# Reading an antibody interface on a KOW motif-containing protein

The target is a KOW motif-containing protein from Variovorax, possibly just one domain of it.

Target sequence: MRIKKPDNLAAIRAKFGVPARRGGAVEINGRRGVITGMSGDLVKVKLQGTDAGLPFHPLEITYPQQC

Starting antibody, heavy and light variable domains: VH: QVQLVQSGAEVKKPGSSVKVSCKASGGISKRTRIGWVRQAPGQGLEWVGSVLLKAGYTNYARKFQGRVTITADKSSNIAYMELTSLRFEDTAVYYCARNLEYNNGGGYITNTYALAVWGQGTTVTVSS VL: QSALTQPPSASGSPGQSVTISCTGTYNNLEDSNNVSWYQQHAGKVPKLMIFEVSKRPSGVPDRFSGSKSGNTASLTVSGLQAEDEADYYCSSFDFSLKELVFGGGTKLTVL

Folding the sequences together gives this model.
């Protein structure tokens, strides 16, 4: 029996009013990336062509169209 | 209507410090970023750093790391740039500028690094 | 030295088209859609003309257009007018440095 890893970005969504979710596709300055987690008030984003998530302020991130 | 109004010109001696203010008005949001750009006489534009006005989150160009401090008074919407250990080559016009935000569809606001609104500039002269 | 390379000057006659280039690296230009262009008349503050490679802010005429191919962004001014005589700067965000960077500027002369 597997337990899904909890969404640890709920505090970020509440505090900043952004749709930041683990695995969410985003852009930063025209570069595509995927949200991998958080560090304090920052969102970790693995940018296309990089090996690891870099921290960005939630308001620096471009969130694409919501469903 | 968005406006950025900067403090007046400064004449400083080498080794001293300067603190320039930038009051932002009109359309201020949690995404508002104030950038600082300088231009030495006859030279191009050079980015110094920025602050997310309401969050106080800062970035600095590595060239100025250790000599510059950018701050924000969140209640008054005033950004400050302080440059220390001034040199003759720090003589420049220092601009503050506000980022462009736009609705990208679907209700989300894109926060860009494009500088849409510029202050009038503050001339800082370093001379002995 | 500027992180982005622009020609120091460009010129054209009224009614012609002029293209100003801006060359960077993979990290600071090719892999970025956040390329901007600024116009600065002598003694004036810069004005944003193009953002996100090719988008125009409200109030900028459509004779100003932007594009990017590989490591090079371009600003094209068509139907050149005397008031287009100014300095033009490109900018982009460098992801590896987390810095906004500028080109050295291009002085556009209308002949």
């Amino acid at each position: 029996m597997r337990i899904k890893k909890p969404d640890n970005l709920a505090a970020i969504r509440a505090k900043f009013g952004v749709p930041a979710r683990r695995g969410g596709a985003v852009e930063i300055n025209g570069r595509r990336g995927v949200i991998t987690g958080m560090s304090g008030d920052l969102v970790k984003v693995k940018l296309q062509g990089t090996d690891a998530g870099l921290p960005f302020h939630p308001l620096e991130i471009t969130y694409p169209q919501q469903c | 209507q968005v406006q950025l109004v900067q403090s007046g010109a400064e004449v400083k001696k080498p080794g001293s410090s300067v603190k320039v203010s930038c009051k932002a008005s009109g359309g201020i949001s949690k995404r508002t970023r104030i950038g600082w750009v300088r231009q030495a006489p006859g030279q191009g534009l050079e980015w110094v750093g920025s602050v997310l006005l309401k969050a106080g989150y800062t970035n600095y160009a590595r060239k100025f790391q250790g000599r510059v401090t950018i701050t924000a008074d969140k209640s008054s919407n005033i950004a400050y740039m302080e440059l220390t250990s001034l040199r003759f080559e720090d003589t420049a016009v220092y601009y503050c500028a506000r980022n462009l935000e736009y609705n990208n569809g679907g209700g989300y606001i894109t926060n860009t690094y494009a500088l849409a609104v510029w202050g009038q500039g503050t001339t800082v002269t370093v001379s002995s | 030295q500027s992180a982005l390379t622009q020609p120091p000057s460009a010129s054209g006659s009224p009614g012609q088209s002029v293209t100003i280039s801006c060359t960077g690296t993979y990290n600071n230009l090719e892999d970025s859609n956040n390329v901007s262009w600024y116009q600065q008349h002598a003694g004036k503050v810069p004005k944003l003309m193009i953002f996100e490679v090719s988008k125009r802010p409200s109030g900028v005429p459509d004779r100003f257009s932007g594009s990017k191919s590989g490591n090079t962004a371009s600003l094209t001014v068509s139907g050149l007018q005397a008031e287009d005589e100014a300095d033009y700067y490109c900018s982009s965000f460098d992801f590896s440095l987390k810095e906004l960077v500028f080109g050295g500027g291009t002085k556009l002369t209308v002949l």

The site spans strands, loops and helical segments. The heavy chain meets target Phe16, Leu42, His57, Leu59 and the stretch from Thr62 to Gln65. The light chain covers target Ile28 through Arg31, along with Leu47, Pro55 and Phe56. Numbering runs sequentially along each chain, not by an antibody scheme.

Every structure and binding verdict here is computed, not measured. The starting design is our first lead.

## 1. Light F95N

Problem: Is predicted binding lost with light F95N?

Solution: Yes, it declines, and we keep the starting design. Light Phe95, in CDR-L3, rests against target Ile28, Asn29, Arg31, Leu47 and Phe56. Asparagine only grazes the first three. A polar amide probably makes a poor substitute beside this largely hydrophobic patch.

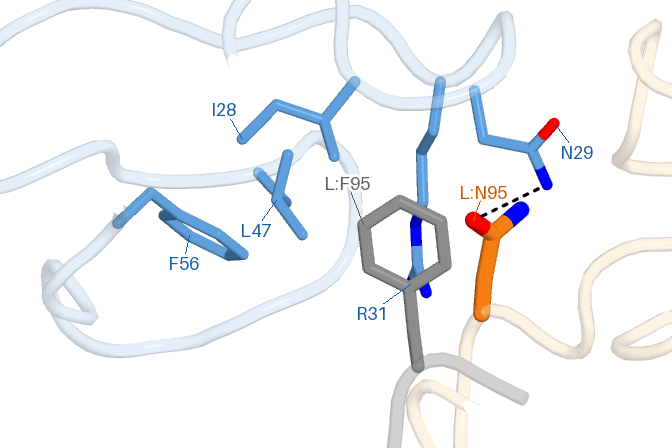
Light F95N beside target Ile28, Asn29, Arg31, Leu47 and Phe56, with the old side chain gray, the new one orange and target residues blue. Only one of the repeated predictions is pictured each time, with dashes for its possible hydrogen bonds; only those that persist from model to model count as bonds in the text.

## 2. Heavy Y57K

Problem: Should we expect heavy Y57K to leave binding intact, or change it?

Solution: Change it, much for the worse in the prediction, so we discard it. Heavy Tyr57, in CDR-H2, lies against target Leu42 and His57. The lysine variant has no reliable pose to inspect, but a flexible, charged chain plausibly cannot replace the ring's flat contact surface.

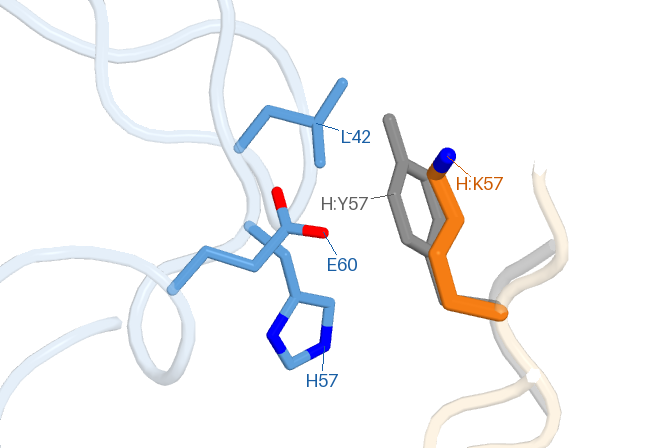
Heavy Y57K with target Leu42, His57 and Glu60.

## 3. Heavy N59L/Y108F

Problem: If we introduce heavy N59L/Y108F, does modelled binding go down?

Solution: Yes, it drops, and neither mutation stays. Heavy position 59, in CDR-H2, only brushes target Glu60 as either residue. In CDR-H3, heavy Tyr108 contacts target Tyr63, Pro64 and Gln65, while phenylalanine shifts to Pro64, Gln65 and Gln66. Both mutations remove polar groups, and we cannot tell which is responsible.

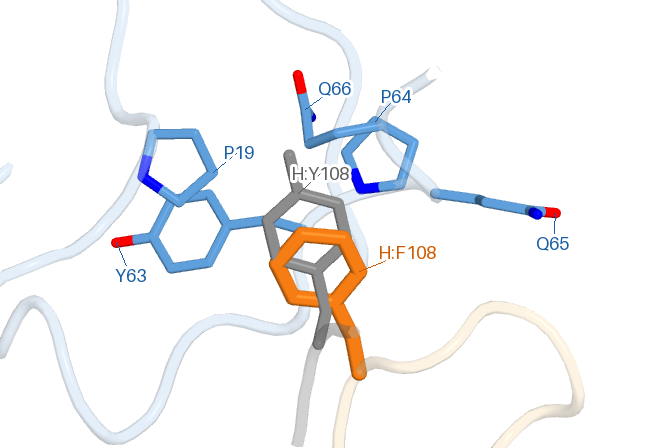
Heavy Y108F with target Pro19, Tyr63, Pro64, Gln65 and Gln66.

## 4. Heavy A55K

Problem: If we make heavy A55K, do we lose predicted affinity?

Solution: Yes, it falls sharply, and the lead stands. Heavy Ala55, in CDR-H2, sits at the edge of target His57. With lysine, the complex cannot be placed with confidence. The position may have little tolerance for added length or positive charge.

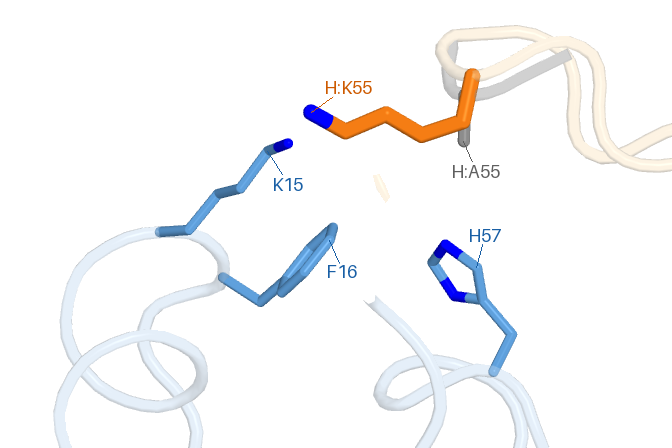
Heavy A55K laid onto the earlier design's pose, with target Lys15, Phe16 and His57.

## 5. Heavy R31K/Y113L

Problem: Heavy R31K/Y113L: good idea or bad idea for binding?

Solution: Bad idea by the prediction; binding drops, and we drop the pair. In CDR-H1, heavy Arg31 skims target Leu59, and lysine skims Leu59 and Ile61. In CDR-H3, heavy Leu113 keeps tyrosine's contact with target Asn29. Light Asn34 even gains a hydrogen bond to that residue's backbone, so the contacts leave the decline unexplained.

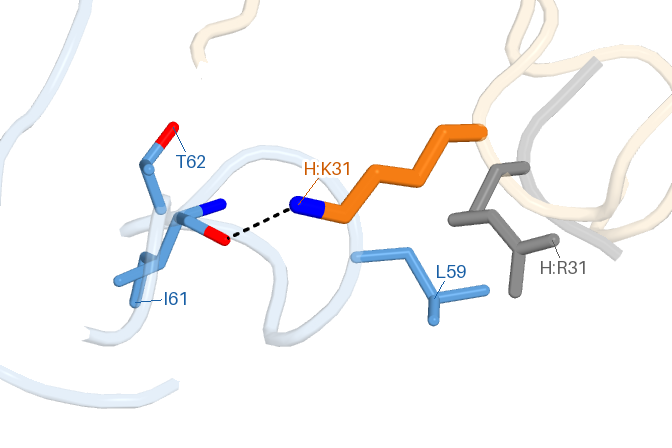
Heavy R31K with target Leu59, Ile61 and Thr62.

## 6. Light N28D/D31N

Problem: Is predicted binding lost with light N28D/D31N?

Solution: No, it is gained, and this becomes the current lead. Both positions lie in CDR-L1, where 28 has no consistent target contact before or after. Light Asp31 gives up its packing and salt bridge with target Arg31, and asparagine only brushes target Arg31 and Gln48. Light Ser32 now leans on that arginine, while heavy Tyr108 leaves target Gln65. Neither mutation can claim the gain alone, but this salt bridge appears dispensable.

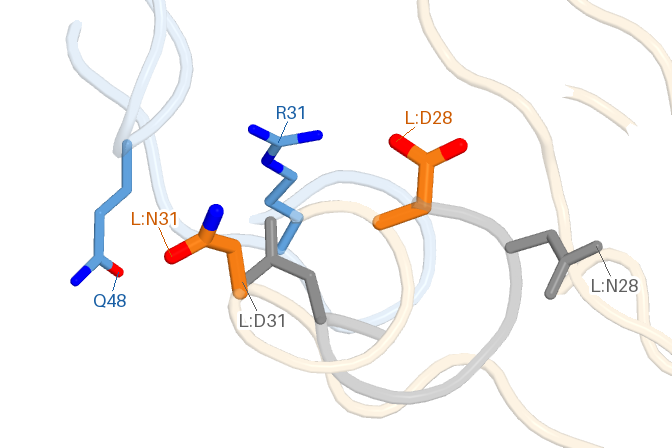
Light N28D/D31N with target Arg31 and Gln48.

## 7. Light N34Q

Problem: Should we expect light N34Q to leave binding intact, or change it?

Solution: Change it, for the worse as modelled, so asparagine stays. Light Asn34, in CDR-L1, sits against target Asn29. Glutamine keeps that contact and adds a hydrogen bond to its backbone. However, heavy Asn111 loses a backbone hydrogen bond with target Thr62, and light Ser32 leaves target Arg31. One extra methylene may disturb the wider fit.

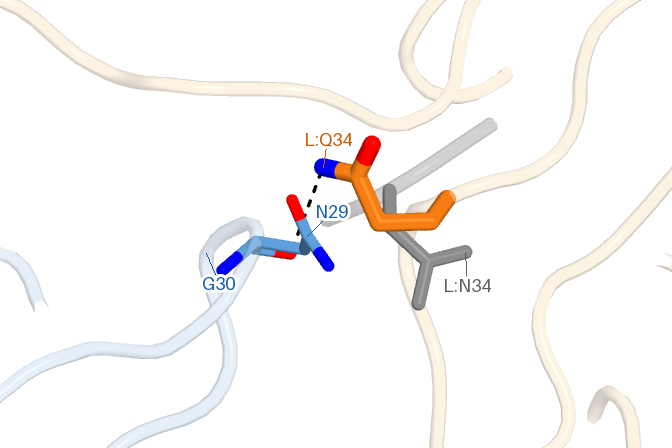
Light N34Q with target Asn29 and Gly30.

## 8. Light N34Q/V53D

Problem: If we introduce light N34Q/V53D, does modelled binding go down?

Solution: No, it holds about steady, and we keep the current lead. Contact at light position 34 moves from target Asn29 to Gly30. Light position 53, in CDR-L2, has no lasting target contact as valine or aspartate. Since N34Q alone does worse, V53D may be compensating.

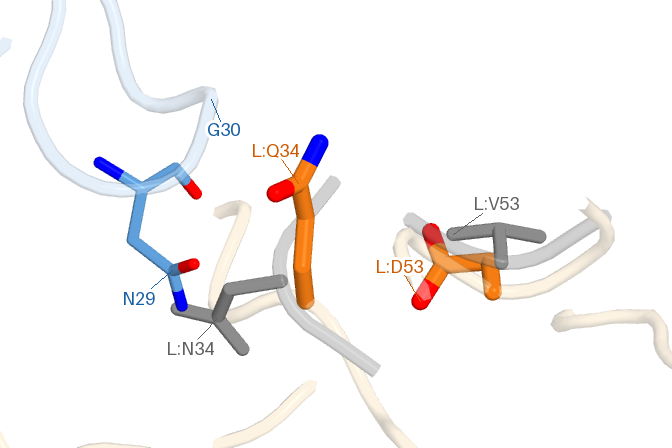
Light N34Q/V53D with target Asn29 and Gly30.

## 9. Heavy Y108K

Problem: If we make heavy Y108K, do we lose predicted affinity?

Solution: No, it is roughly kept, which leaves the lead unchanged. Heavy Tyr108 here rests on target Thr62 and Pro64, whereas lysine finds no stable partner. Heavy Arg31 gains a hydrogen bond to the backbone of target Ile61, and heavy Asn111 loses one to that of Leu59. The ring's contacts seem to be replaceable.

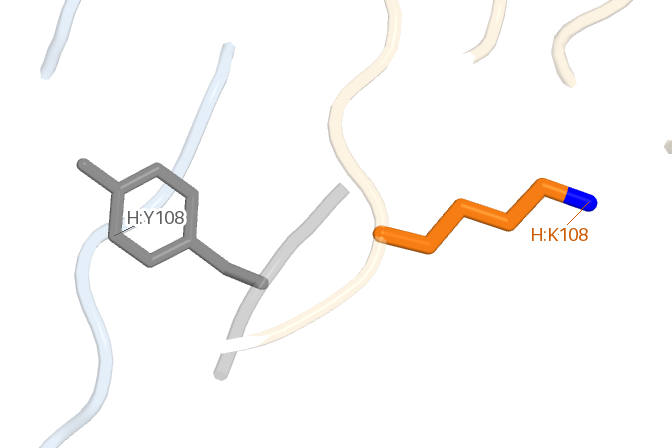
Heavy Y108K, with the old binder laid onto the new pose and no target residue close enough to draw.

## 10. Heavy Y57Q

Problem: Heavy Y57Q: good idea or bad idea for binding?

Solution: Bad idea; predicted binding drops, and tyrosine stays. Glutamine still meets target His57 but loses tyrosine's contact with Leu42, and heavy Tyr108 slips off target Thr62. Together with the lysine result, this suggests that a broad ring spans Leu42 and His57 better than a flexible polar chain.

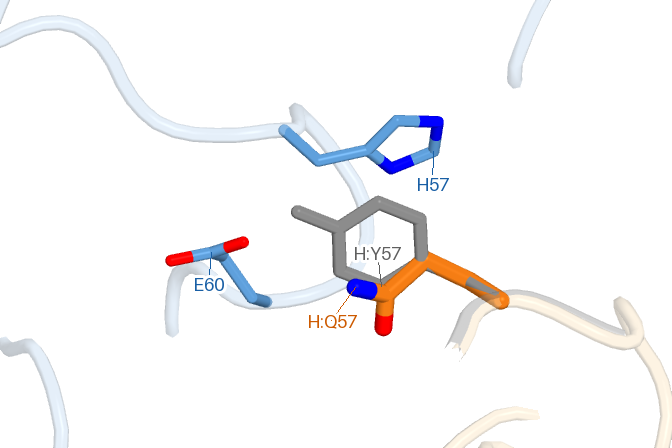
Heavy Y57Q with target His57 and Glu60, the old binder laid onto the new pose.

## 11. Heavy L52D

Problem: Is predicted binding lost with heavy L52D?

Solution: Yes, it declines steeply, and we retain leucine. Heavy Leu52, in CDR-H2, presses against target His57. The aspartate variant yields no trustworthy pose. A likely cost is replacing a nonpolar contact with a charge that prefers to stay in water.

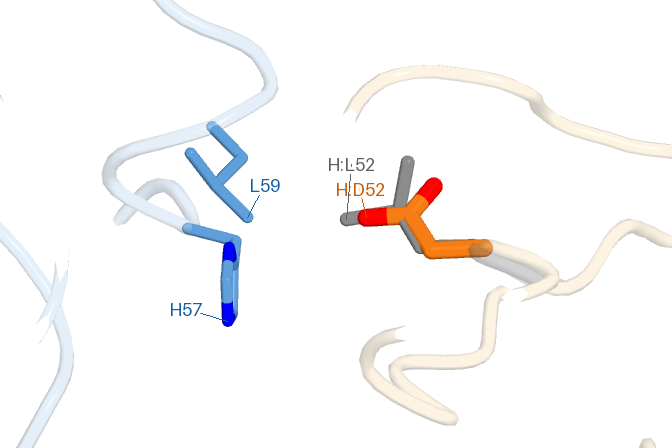
Heavy L52D laid onto the earlier design's pose, with target His57 and Leu59.

## 12. Light D28V

Problem: Should we expect light D28V to leave binding intact, or change it?

Solution: Leave it essentially intact, as computed, so the current lead keeps aspartate. Neither side chain engages the target consistently. Heavy Asn111 loses its hydrogen bond to the backbone of target Leu59, and light Ser32 leaves target Arg31, at no clear cost. A charge at light position 28 seems unnecessary.

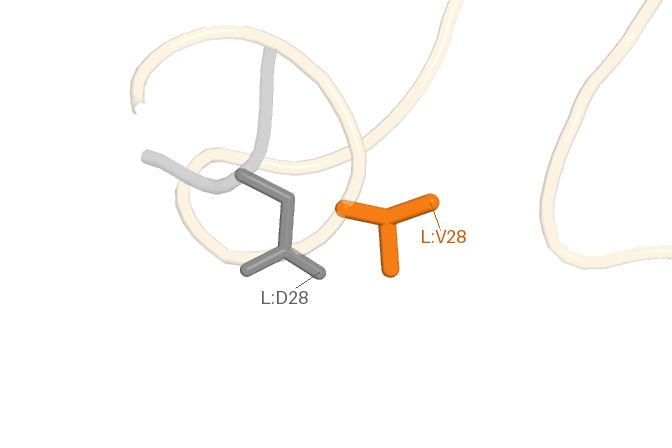
Light D28V, with the old binder laid onto the new pose and no target residue within drawing range.

## 13. Light V53D

Problem: If we introduce light V53D alone, does modelled binding go down?

Solution: No, it goes up, and this variant becomes the current lead. Neither valine nor aspartate holds a target contact, so direct interactions do not explain the gain. An effect on loop shape or overall charge is conceivable. The result supports the idea that V53D offsets N34Q in step 8.

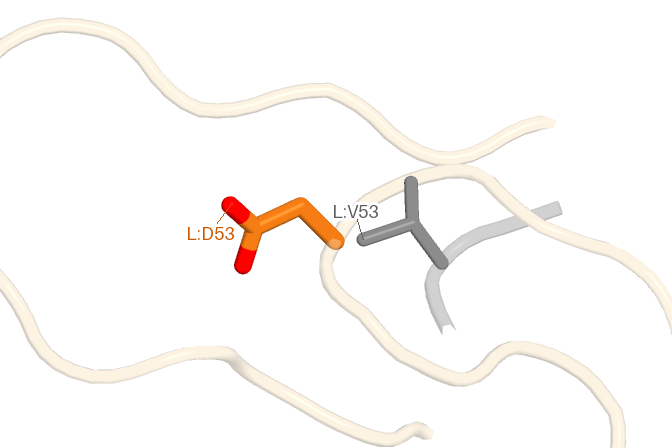
Light V53D, with no target residue near enough to draw.

## 14. Light N31D/N34Q

Problem: If we make light N31D/N34Q, do we lose predicted affinity?

Solution: Yes, it falls, and both asparagines stay. Light position 31 trades a backbone hydrogen bond with target Arg31 for a salt bridge. Light position 34 gives up its hydrogen bond to the backbone of target Asn29 and settles against Gly30. N34Q could account for the decline, given step 7, so we cannot blame the salt bridge, though it does not rescue the pair.

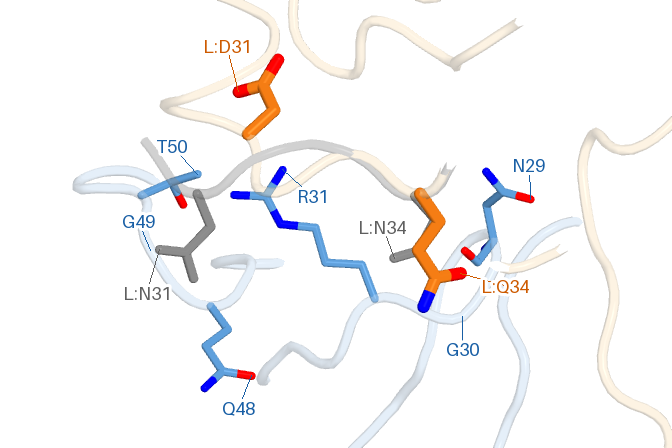
Light N31D/N34Q with target Asn29, Gly30, Arg31, Gln48, Gly49 and Thr50.

## 15. Heavy L52K/Y108I

Problem: Heavy L52K/Y108I: good idea or bad idea for binding?

Solution: Bad idea; predicted binding drops heavily, and we discard both. In the current lead, heavy Leu52 contacts target His57, while heavy Tyr108 hydrogen-bonds to target Glu27 and rests on Thr62 and Pro64. The variant has no dependable pose. Steps 9 and 11 make a charge at heavy position 52 the likelier cause, although this pair cannot prove it.

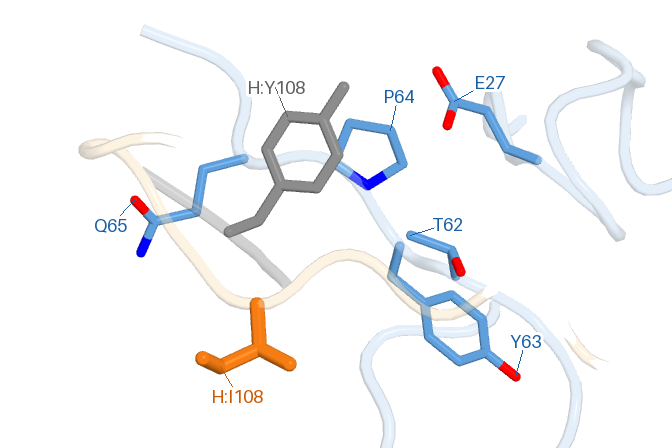
Heavy Y108I laid onto the earlier design's pose, with target Glu27, Thr62, Tyr63, Pro64 and Gln65.

## 16. Heavy R31F with light F95G

Problem: Is predicted binding lost with heavy R31F and light F95G together?

Solution: No, it is gained, and we carry both forward. Heavy Phe31 settles onto target Leu59, which arginine only skims, making a natural hydrophobic pairing. Light Gly95 gives up the ring's packing on target Ile28, Arg31, Leu47 and Phe56, and merely grazes Ile28, Leu47, Leu54 and Phe56.

Elsewhere, target Glu60 gains packing from heavy Tyr57 and a hydrogen bond from heavy Asn59, and light Asn31 closes onto target Arg31. Heavy Tyr108 leaves target Pro64, and heavy Tyr113 loses a backbone hydrogen bond with target Asn29. Glycine may let the loop reseat in a way asparagine does not, or Phe31 may outweigh a loss; neither mutation is tested alone.

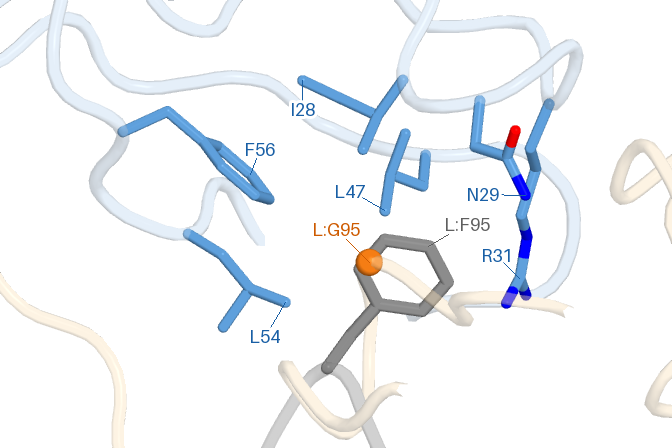
Light F95G with target Ile28, Asn29, Arg31, Leu47, Leu54 and Phe56.

## What the target wants

The best design combines heavy R31F with light N28D/D31N/V53D/F95G. Its predicted binding is far better than the start's, and its modelled interface is moderately confident.

Final sequences: VH: QVQLVQSGAEVKKPGSSVKVSCKASGGISKFTRIGWVRQAPGQGLEWVGSVLLKAGYTNYARKFQGRVTITADKSSNIAYMELTSLRFEDTAVYYCARNLEYNNGGGYITNTYALAVWGQGTTVTVSS VL: QSALTQPPSASGSPGQSVTISCTGTYNDLENSNNVSWYQQHAGKVPKLMIFEDSKRPSGVPDRFSGSKSGNTASLTVSGLQAEDEADYYCSSFDGSLKELVFGGGTKLTVL

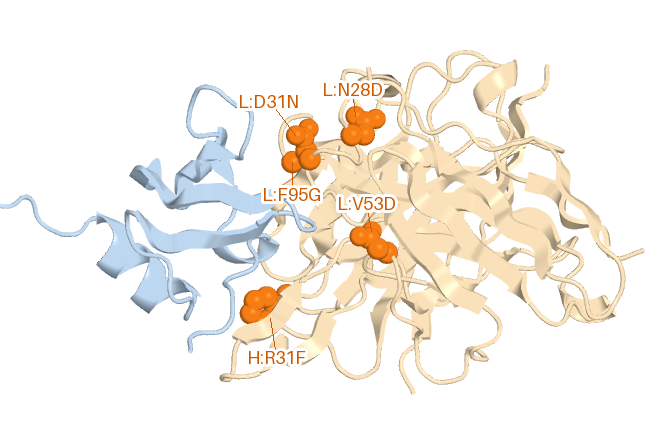
The whole final complex, with the target pale blue, the binder pale orange and side chains that differ from the start as orange spheres.

The predictions favor uncharged packing around target Leu42, His57 and Leu59: leucine at heavy 52, small alanine at heavy 55 and aromatic tyrosine at heavy 57. Heavy Phe31 fits this pattern, though its evidence is shared with light Gly95. Polar groups complete the surface, with heavy Lys30 and Asn111 hydrogen-bonding to the backbones of target Phe16 and Leu59, and heavy Asn59 to Glu60.

On the light chain, Asn34 and Phe93 hold target Asn29, and Lys98 meets target Pro55 and Phe56. Target Arg31 takes a salt bridge from light Asp94, a hydrogen bond from light Ser96 and packing from light Asn31. Aspartate is favored at light 53 despite making no steady contact, while light 28 and heavy 108 tolerate some substitution.

The predictions argue against charge at heavy 52, lysine at heavy 55, lysine or glutamine at heavy 57, asparagine at light 95, and lengthening light Asn34 to glutamine.